Scientist: How does this starting antibody Fv sit on its target, a glutaredoxin domain-containing protein from Paenibacillaceae?

Target: MEIKNVVLYGADHCAACAEAIKFFQQEGIPYQYKDVGTAKEAFAEMLRLGGIATPFIVAGTHVYHSFDRQKLKEALKPHG

Starting design: VH: QVQLQESGPGLVKPSETLSLTCTVSGFSRGFTFYHWVRQAPGKGLEWLGVISNNGFTVYNTPFTSRLTISVDTSKNQFSLKLSSVTAADTAVYYCARTSDNVIEHWGQGTLVTVSS VL: EIVLTQSPDFQSVTPKEKVTITCRASQSVSSSLHWYQQKPDQSPKLLIKHASTLASGIPSRFSGSGSGTDFTLTINSLEAEDAATYYCQQSRQVPFTFGQGTKLEIK

Backbone model:
């Protein structure tokens, strides 16, 4: 089973970011959190990838511009 | 409803600094992104850069040495300074705001002419 | 930098006809492609976001499709008020870029 490399770009005072963190923790999905509100390099990285709102989620080669629980469940399910 | 309005001098001499302010009504209290975009007369749209409401910036590469974008949250404003202008910087300048992860809300634009 | 090439540059069309405008990206932008309408002396107005999602308040005669490098804006049953210049814009990577524009006129 392939574990996708998940990066969550988020910030303080972002309710959807908190929900995304809770989802990854509840589902046991490994992820790296990057705080774009405090880390200039994380902000620049998110922008280079086309993210102009938080949460911004990168899973392998796929990009999610918002938190959608159902889409992420389907995208991050193990294959075969 | 978010409304954005550009203000500043409409005429700037070559080699001087173009300075504009965007005033935002309905200023968001969450983490938000503001943009400057310009359009030379009869030409297409050119993205200049973005600032977050906490002051982090990313500039379009050709402008990194001349462009400064800053924010003053106490005044609900963000600003643009473009130094060493030439006639090529003559354009309508728009300020804009992200909504739904896209540049959605635009000011009405202000023409800045660079001329002797 | 990702170059967006629109086609056609200009089109004169009859009211109530279907109009198709294309946007081709020099490299994949996935679904991070948006469409704007700009009338003379006005700011751009968002029509379609994320390739195919209709923006709030936009009439349903507008639709968008495509992914990757080839995108289409469609206006079903064109109305006189749709005379404008249309731009595609990508947000897949910095710098964000716009197509050169497509000007629609009504016969």
């Amino acid at each position: 089973m392939e574990i996708k490399n998940v990066v969550l770009y988020g910030a303080d005072h972002c309710a959807a970011c908190a929900e995304a963190i809770k989802f990854f923790q509840q589902e046991g999905i490994p992820y790296q959190y990057k705080d774009v509100g405090t880390a200039k390099e994380a902000f620049a990285e998110m922008l280079r990838l086309g993210g102009i709102a938080t949460p911004f989620i990168v899973a392998g080669t796929h990009v999610y511009h918002s938190f959608d629980r159902q889409k992420l469940k389907e995208a991050l399910k193990p294959h075969g | 409803q978010v409304q954005l309005q550009e203000s500043g001098p409409g005429l700037v001499k070559p080699s001087e600094t173009l300075s504009l302010t965007c005033t935002v009504s309905g200023f968001s209290r969450g983490f938000t992104f503001y943009h400057w975009v310009r359009q030379a007369p009869g030409k297409g749209l050119e993205w200049l850069g973005v600032i977050s409401n906490n002051g982090f910036t990313v500039y379009n590469t050709p402008f990194t040495s001349r462009l400064t974008i800053s924010v003053d949250t106490s005044k609900n404003q963000f600003s643009l300074k473009l130094s060493s202008v030439t006639a090529a910087d003559t354009a309508v300048y728009y300020c804009a705001r992200t909504s739904d992860n896209v540049i959605e809300h635009w000011g009405q634009g202000t023409l800045v002419t660079v001329s002797s | 930098e990702i170059v967006l090439t629109q086609s056609p540059d200009f089109q004169s069309v009859t009211p109530k006809e279907k109009v198709t405008i294309t946007c081709r990206a020099s490299q994949s932008v996935s679904s991070s492609l948006h469409w704007y309408q700009q009338k003379p002396d006005q700011s751009p107005k968002l029509l379609i976001k994320h390739a195919s999602t209709l923006a709030s308040g936009i009439p349903s005669r507008f639709s968008g499709s495509g992914s990757g490098t080839d995108f289409t804006l469609t206006i079903n049953s064109l109305e006189a008020e749709d005379a404008a210049t249309y731009y595609c814009q990508q947000s897949r990577q910095v710098p964000f870029t716009f197509g050169q524009g497509t000007k629609l006129e009504i016969k």

Colleague: All the structures and binding effects here are computed predictions, not laboratory measurements. H: and L: mark the antibody's heavy and light chains, each numbered sequentially, and unprefixed residues belong to the target.

H:Phe33 lies against a hydrophobic patch formed by Phe43, Met46, Leu47, Ile52 and Ala53, which H:Val58 and L:Phe96 also reach. H:Phe56 covers the stretch from Gly37 to Lys40, and H:Phe31 sits by Ala11 and Val36. H:Asn101 hydrogen-bonds to His65 and the backbone of Ile52 and Ala53. Each mutant is built on and compared with the best design so far, the reference, beginning with this one.

Scientist: How would you characterise the effect of H:Phe56Ile on binding?

Colleague: Unfavourable: predicted binding suffers. In CDR-H2, the phenylalanine spans Gly37 through Lys40 and meets Phe43. The mutant has no reliable placement, so I can only infer that a smaller, branched side chain covers this surface poorly.

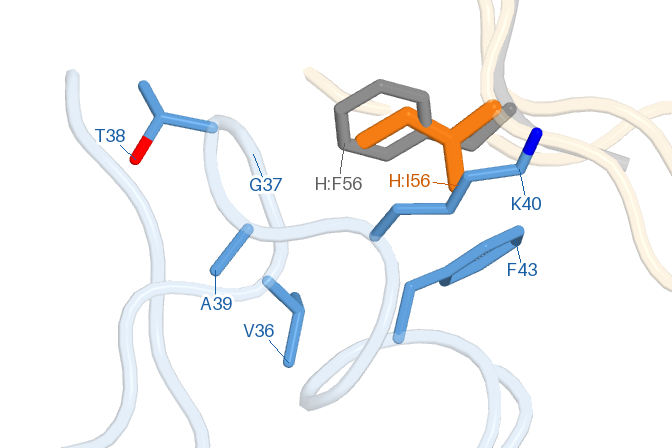
H:Phe56Ile, with the old side chain gray, the new one orange and target residues, including Gly37, Lys40 and Phe43, blue. These views use one predicted model apiece and draw its polar contacts as dashes; some don't hold up in repeat predictions, and the text doesn't count them.

Scientist: Is the binder improved by H:Asn101Arg?

Colleague: It appears not; modelled binding stays about level. This CDR-H3 position loses its hydrogen bonds, and the arginine lies along Ala53, His65 and Ser66. H:Phe33 also leaves Ala53, and H:His35 leaves Ile52. The longer side chain may offset those losses, but the reference keeps asparagine.

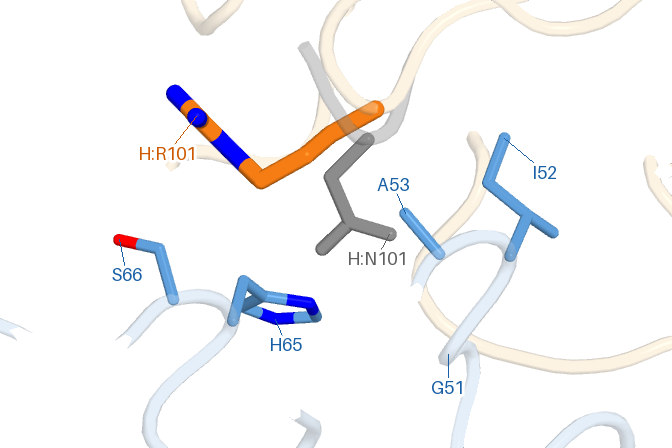
H:Asn101Arg beside target Ile52, Ala53, His65 and Ser66.

Scientist: What is the expected effect of combining H:Phe56Ile, H:Asn101Val and L:Val94Tyr?

Colleague: They are expected to diminish binding. The set removes the ring against Phe43, takes away the amide bonding to His65, and enlarges a CDR-L3 residue touching Leu47 and Arg48. The resulting complex is too uncertain to read. H:Phe56Ile is unfavourable alone, but the other mutations' contributions are unknown.

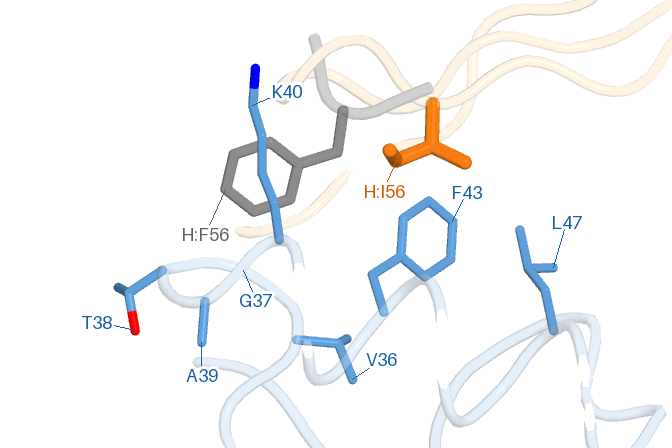
H:Phe56Ile in the combined mutant, with target Val36 through Lys40, Phe43 and Leu47.

Scientist: How does H:Thr98Trp affect binding?

Colleague: Unfavourably, according to the prediction. The small CDR-H3 threonine rests against Ile52. A bulky indole may not fit there, although without a dependable structure for the mutant that remains an inference.

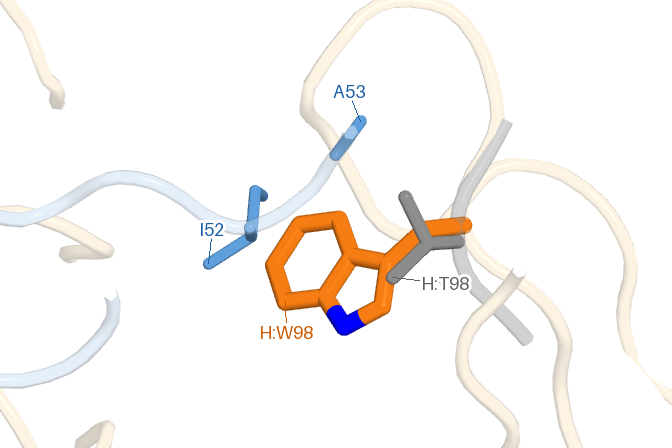
H:Thr98Trp with target Ile52 and Ala53.

Scientist: Does L:Arg92Tyr improve the binder?

Colleague: Apparently not; computed binding hardly changes. The CDR-L3 arginine makes a hydrogen bond from its backbone to that of Gly50, whereas tyrosine only grazes Arg48, Leu49 and Gly50. Neither that bond nor the positive charge seems essential. The reference stands.

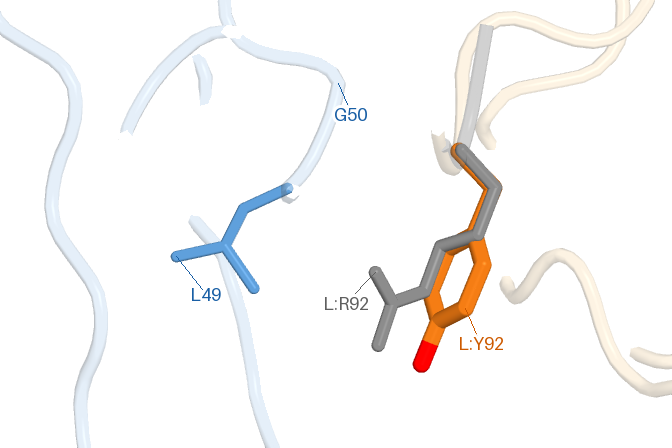
L:Arg92Tyr near target Leu49 and Gly50.

Scientist: Briefly, what should I expect from L:Ser32Asn?

Colleague: Essentially no predicted effect. Both small polar residues hydrogen-bond from CDR-L1 to His65, which plausibly makes them interchangeable. L:Val94 loses contact with Arg48 at no evident cost, and the serine stays.

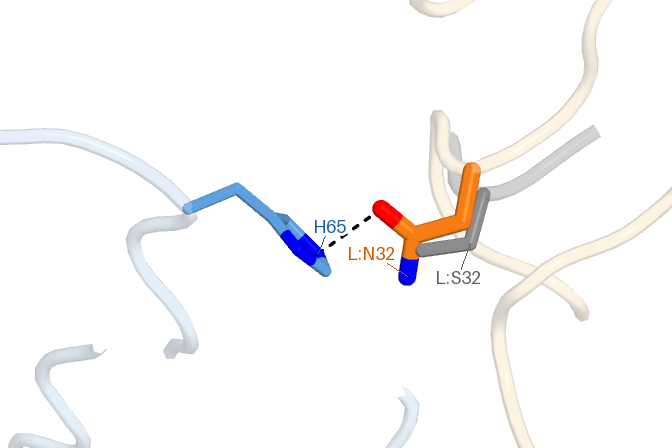
L:Ser32Asn with target His65.

Scientist: Characterise the effect of H:Val58Ile.

Colleague: Neutral: predicted binding is about the same. Valine in this CDR-H2 position touches Phe43 and Leu47 on the target helix. Isoleucine keeps both and reaches Ala44, but the extra carbon seems to add little, so it is not carried forward.

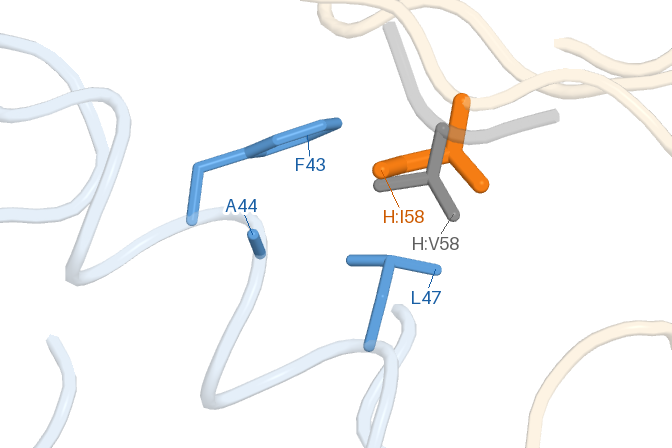
H:Val58Ile beside target Phe43, Ala44 and Leu47.

Scientist: Is the binder improved by H:Phe33Leu?

Colleague: It appears so; predicted binding improves, and this mutant becomes the reference. The CDR-H1 leucine retains Phe43, Leu47 and Ile52 but gives up Met46 and Ala53. H:Phe31 takes over Met46 while leaving Gly37, H:Arg29 gains a hydrogen bond to His13, and H:Asn101 gains one to the His65 backbone. Meanwhile H:His35 loses Ile52 and H:Val50 loses Leu47. Perhaps a smaller hydrophobic residue lets its neighbours settle more favourably.

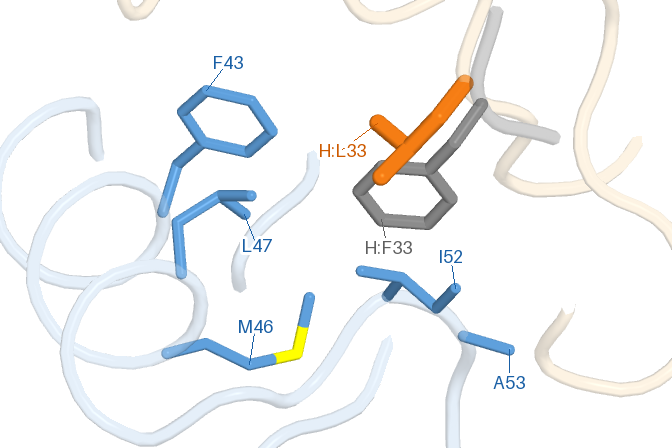
H:Phe33Leu among target Phe43, Met46, Leu47, Ile52 and Ala53.

Scientist: What is H:Phe56Trp expected to do?

Colleague: It is expected to make little difference. Tryptophan covers Thr38, Ala39, Lys40 and Phe43, as phenylalanine does, and adds Gly37. H:Asn101 gains hydrogen bonds, while H:Arg29 loses its bond to His13. The surface seems to accept a larger aromatic ring without rewarding it, so phenylalanine stays.

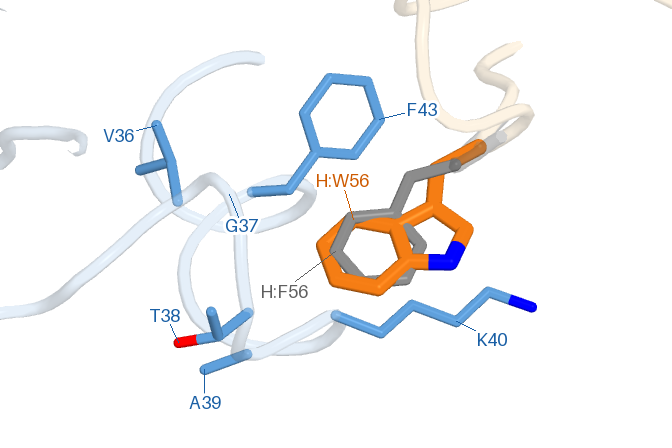
H:Phe56Trp with target Val36 through Lys40 and Phe43.

Scientist: How would you describe the effect of H:Phe56Asp?

Colleague: Unfavourable: modelled binding suffers. Aspartate still meets Lys40 and Phe43 but no longer covers Thr38 and Ala39, and the bond from H:Arg29 to His13 disappears. Despite some gains at H:Phe31 and H:Asn101, a short, charged side chain seems a poor substitute for a broad ring, even beside a lysine.

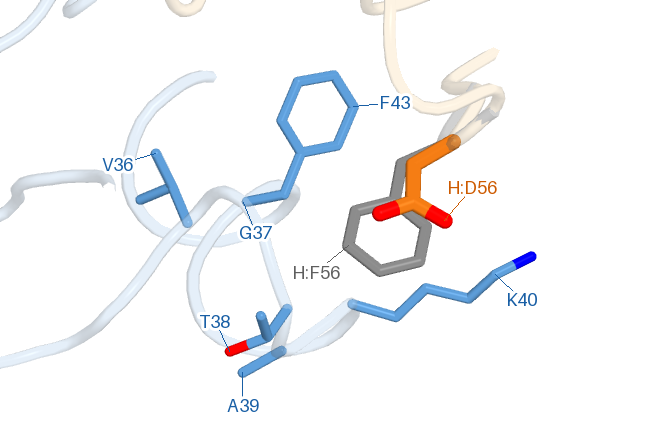
H:Phe56Asp with target Val36 through Lys40 and Phe43.

Scientist: Do H:Gly30Asp, H:Val50Asn and H:Phe56Tyr together improve the binder?

Colleague: It appears not; predicted binding is far worse. In the reference, H:Gly30 skims Asp12 and His13, H:Val50 lightly touches Phe43 and Leu47, and H:Phe56 covers its usual stretch. The mutant cannot be placed with confidence. An acid near Asp12, an amide by the hydrophobic patch or an added ring hydroxyl could each matter, and none can be singled out.

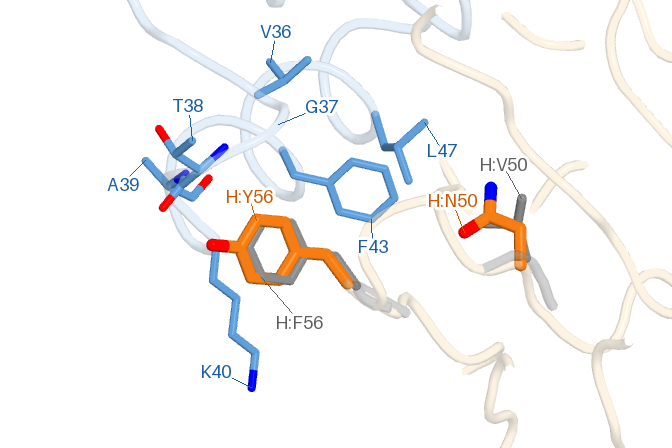
H:Phe56Tyr and H:Val50Asn with target Val36 through Lys40, Phe43 and Leu47.

Scientist: In short, what is the expected effect of L:Phe96Met?

Colleague: Next to none is predicted. The CDR-L3 phenylalanine touches Leu47 and Ile52, while methionine keeps only Ile52. Elsewhere, H:Asn101 trades its bond to the His65 backbone for one to the Ile52 backbone. A flexible hydrophobic side chain may suffice here, but the reference is unchanged.

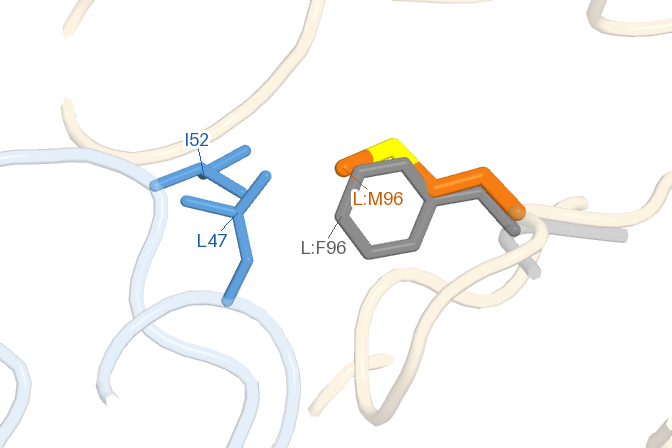
L:Phe96Met beside target Leu47 and Ile52.

Scientist: Characterise the effect of H:Val58Tyr.

Colleague: Strongly favourable: predicted binding improves greatly, and it joins H:Phe33Leu in the reference. Valine touches Phe43 and Leu47, whereas tyrosine rests against Leu47 alone. H:Phe31 gains Ala53 and H:Phe56 gains Gly37. The ring may seat the antibody better against the helix, but these contacts do not explain so large a gain.

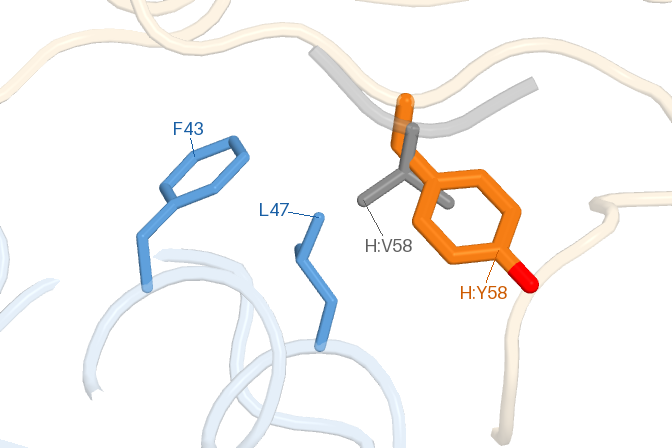
H:Val58Tyr beside target Phe43 and Leu47.

Scientist: Is the binder improved by H:Asn101Gly?

Colleague: It appears not; computed binding worsens. Asparagine in this reference bonds to the His65 backbone. Glycine only brushes Ile52 and Ala53, and H:Phe31 loses Ala53. Since arginine is tolerated in the starting design, the cost may come from lost reach toward His65 or a floppier loop, more than from any particular hydrogen bond.

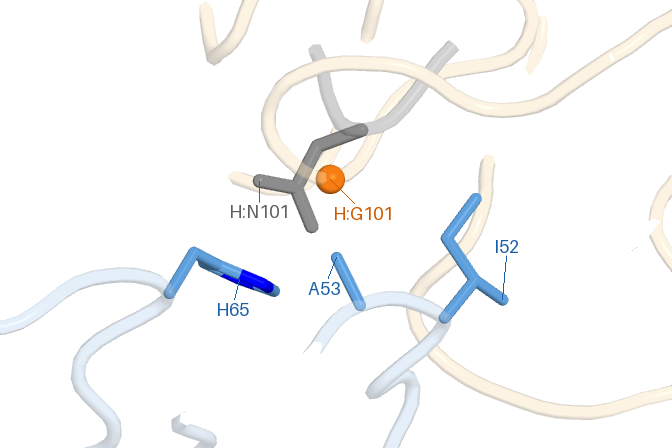
H:Asn101Gly with target Ile52, Ala53 and His65.

Scientist: What should I expect from H:Leu33Phe, restoring the starting residue?

Colleague: It is expected to diminish binding. Leucine here touches Phe43 and Ile52, and phenylalanine adds Met46 and Ala53. Several neighbours gain contacts too, but H:Phe31 loses Phe43 and Met46, and H:Arg29 comes away from His13. The rings at H:31 and H:33 may compete for the same patch. The reference keeps leucine.

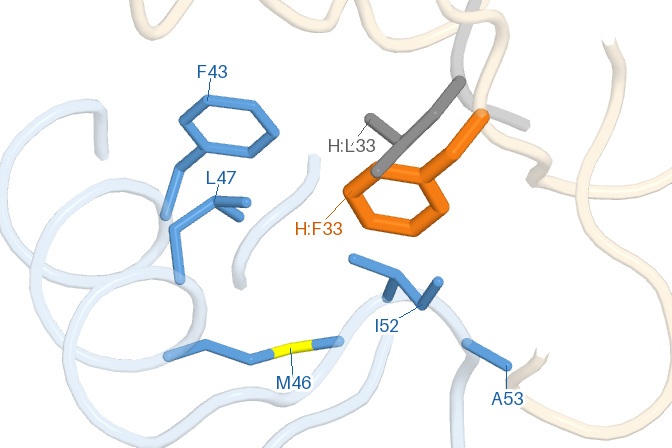
H:Leu33Phe among target Phe43, Met46, Leu47, Ile52 and Ala53.

Scientist: How would you characterise H:Phe31Leu, H:Leu33Phe and L:Ser91Asn together?

Colleague: Favourable: predicted binding improves, and all three enter the reference. H:Phe31 touches Val36, Phe43, Met46, Ala53 and Thr54, whereas H:Leu31 sits by Ala11, Val36 and Gly37. H:Phe33 extends beyond leucine's Phe43 and Ile52 to Met46, Leu47 and Ala53. In CDR-L3, where serine scarcely reaches Gly50 and Ile52, L:Asn91 hydrogen-bonds to the Gly50 backbone, though H:Asn101 loses its bond to the His65 backbone. Shrinking H:31 may make room for the ring at H:33, but the gain belongs to the set.

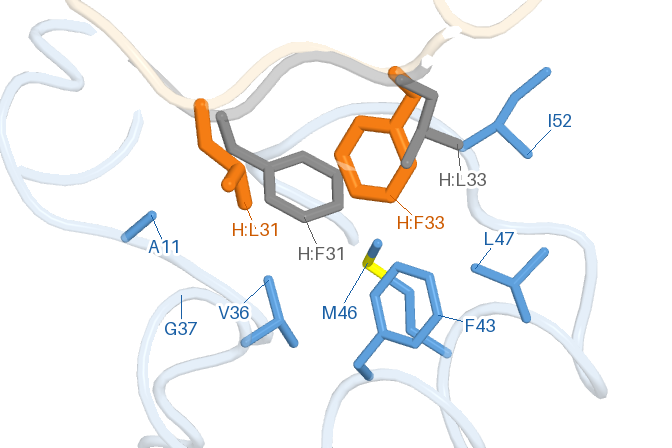
H:Phe31Leu and H:Leu33Phe with target Ala11, Val36, Gly37, Phe43, Met46, Leu47 and Ile52.

Scientist: Which design ranks best overall?

Colleague: That last mutant, which is predicted to bind far better than the start and has a confidently modelled interface. Its net mutations are H:Phe31Leu, H:Val58Tyr and L:Ser91Asn.

Final design: VH: QVQLQESGPGLVKPSETLSLTCTVSGFSRGLTFYHWVRQAPGKGLEWLGVISNNGFTYYNTPFTSRLTISVDTSKNQFSLKLSSVTAADTAVYYCARTSDNVIEHWGQGTLVTVSS VL: EIVLTQSPDFQSVTPKEKVTITCRASQSVSSSLHWYQQKPDQSPKLLIKHASTLASGIPSRFSGSGSGTDFTLTINSLEAEDAATYYCQQNRQVPFTFGQGTKLEIK

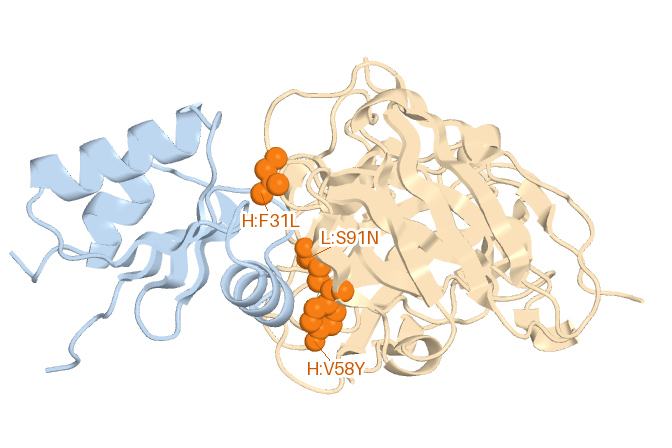
The whole final complex, with the target pale blue, the binder pale orange and side chains that differ from the start as orange spheres.

Scientist: So what does this target want from a binder?

Colleague: The predictions favour hydrophobic cover over Phe43, Met46, Leu47 and Ile52. That means tyrosine at H:58 against Leu47, and a leucine paired with a phenylalanine at H:31 and H:33 in preference to two rings, although leucine at H:31 is seen only alongside L:Asn91. Phenylalanine or tryptophan suits H:56, and phenylalanine or methionine serves at L:96.

Around that core, the best model has polar side chains reaching exposed backbone: H:Asn54 to Gly37, L:Asn91 to Gly50, and H:Asn101 to Gly50, Ile52 and Ala53. H:Arg29 and L:His50 bond to His13 and His65, respectively.

The predictions disfavour isoleucine or aspartate at H:56, tryptophan at H:98, glycine at H:101, and the combination of H:Asp30, H:Asn50 and H:Tyr56. They seem to favour side chains that fit with their neighbours over those that simply touch more of the target.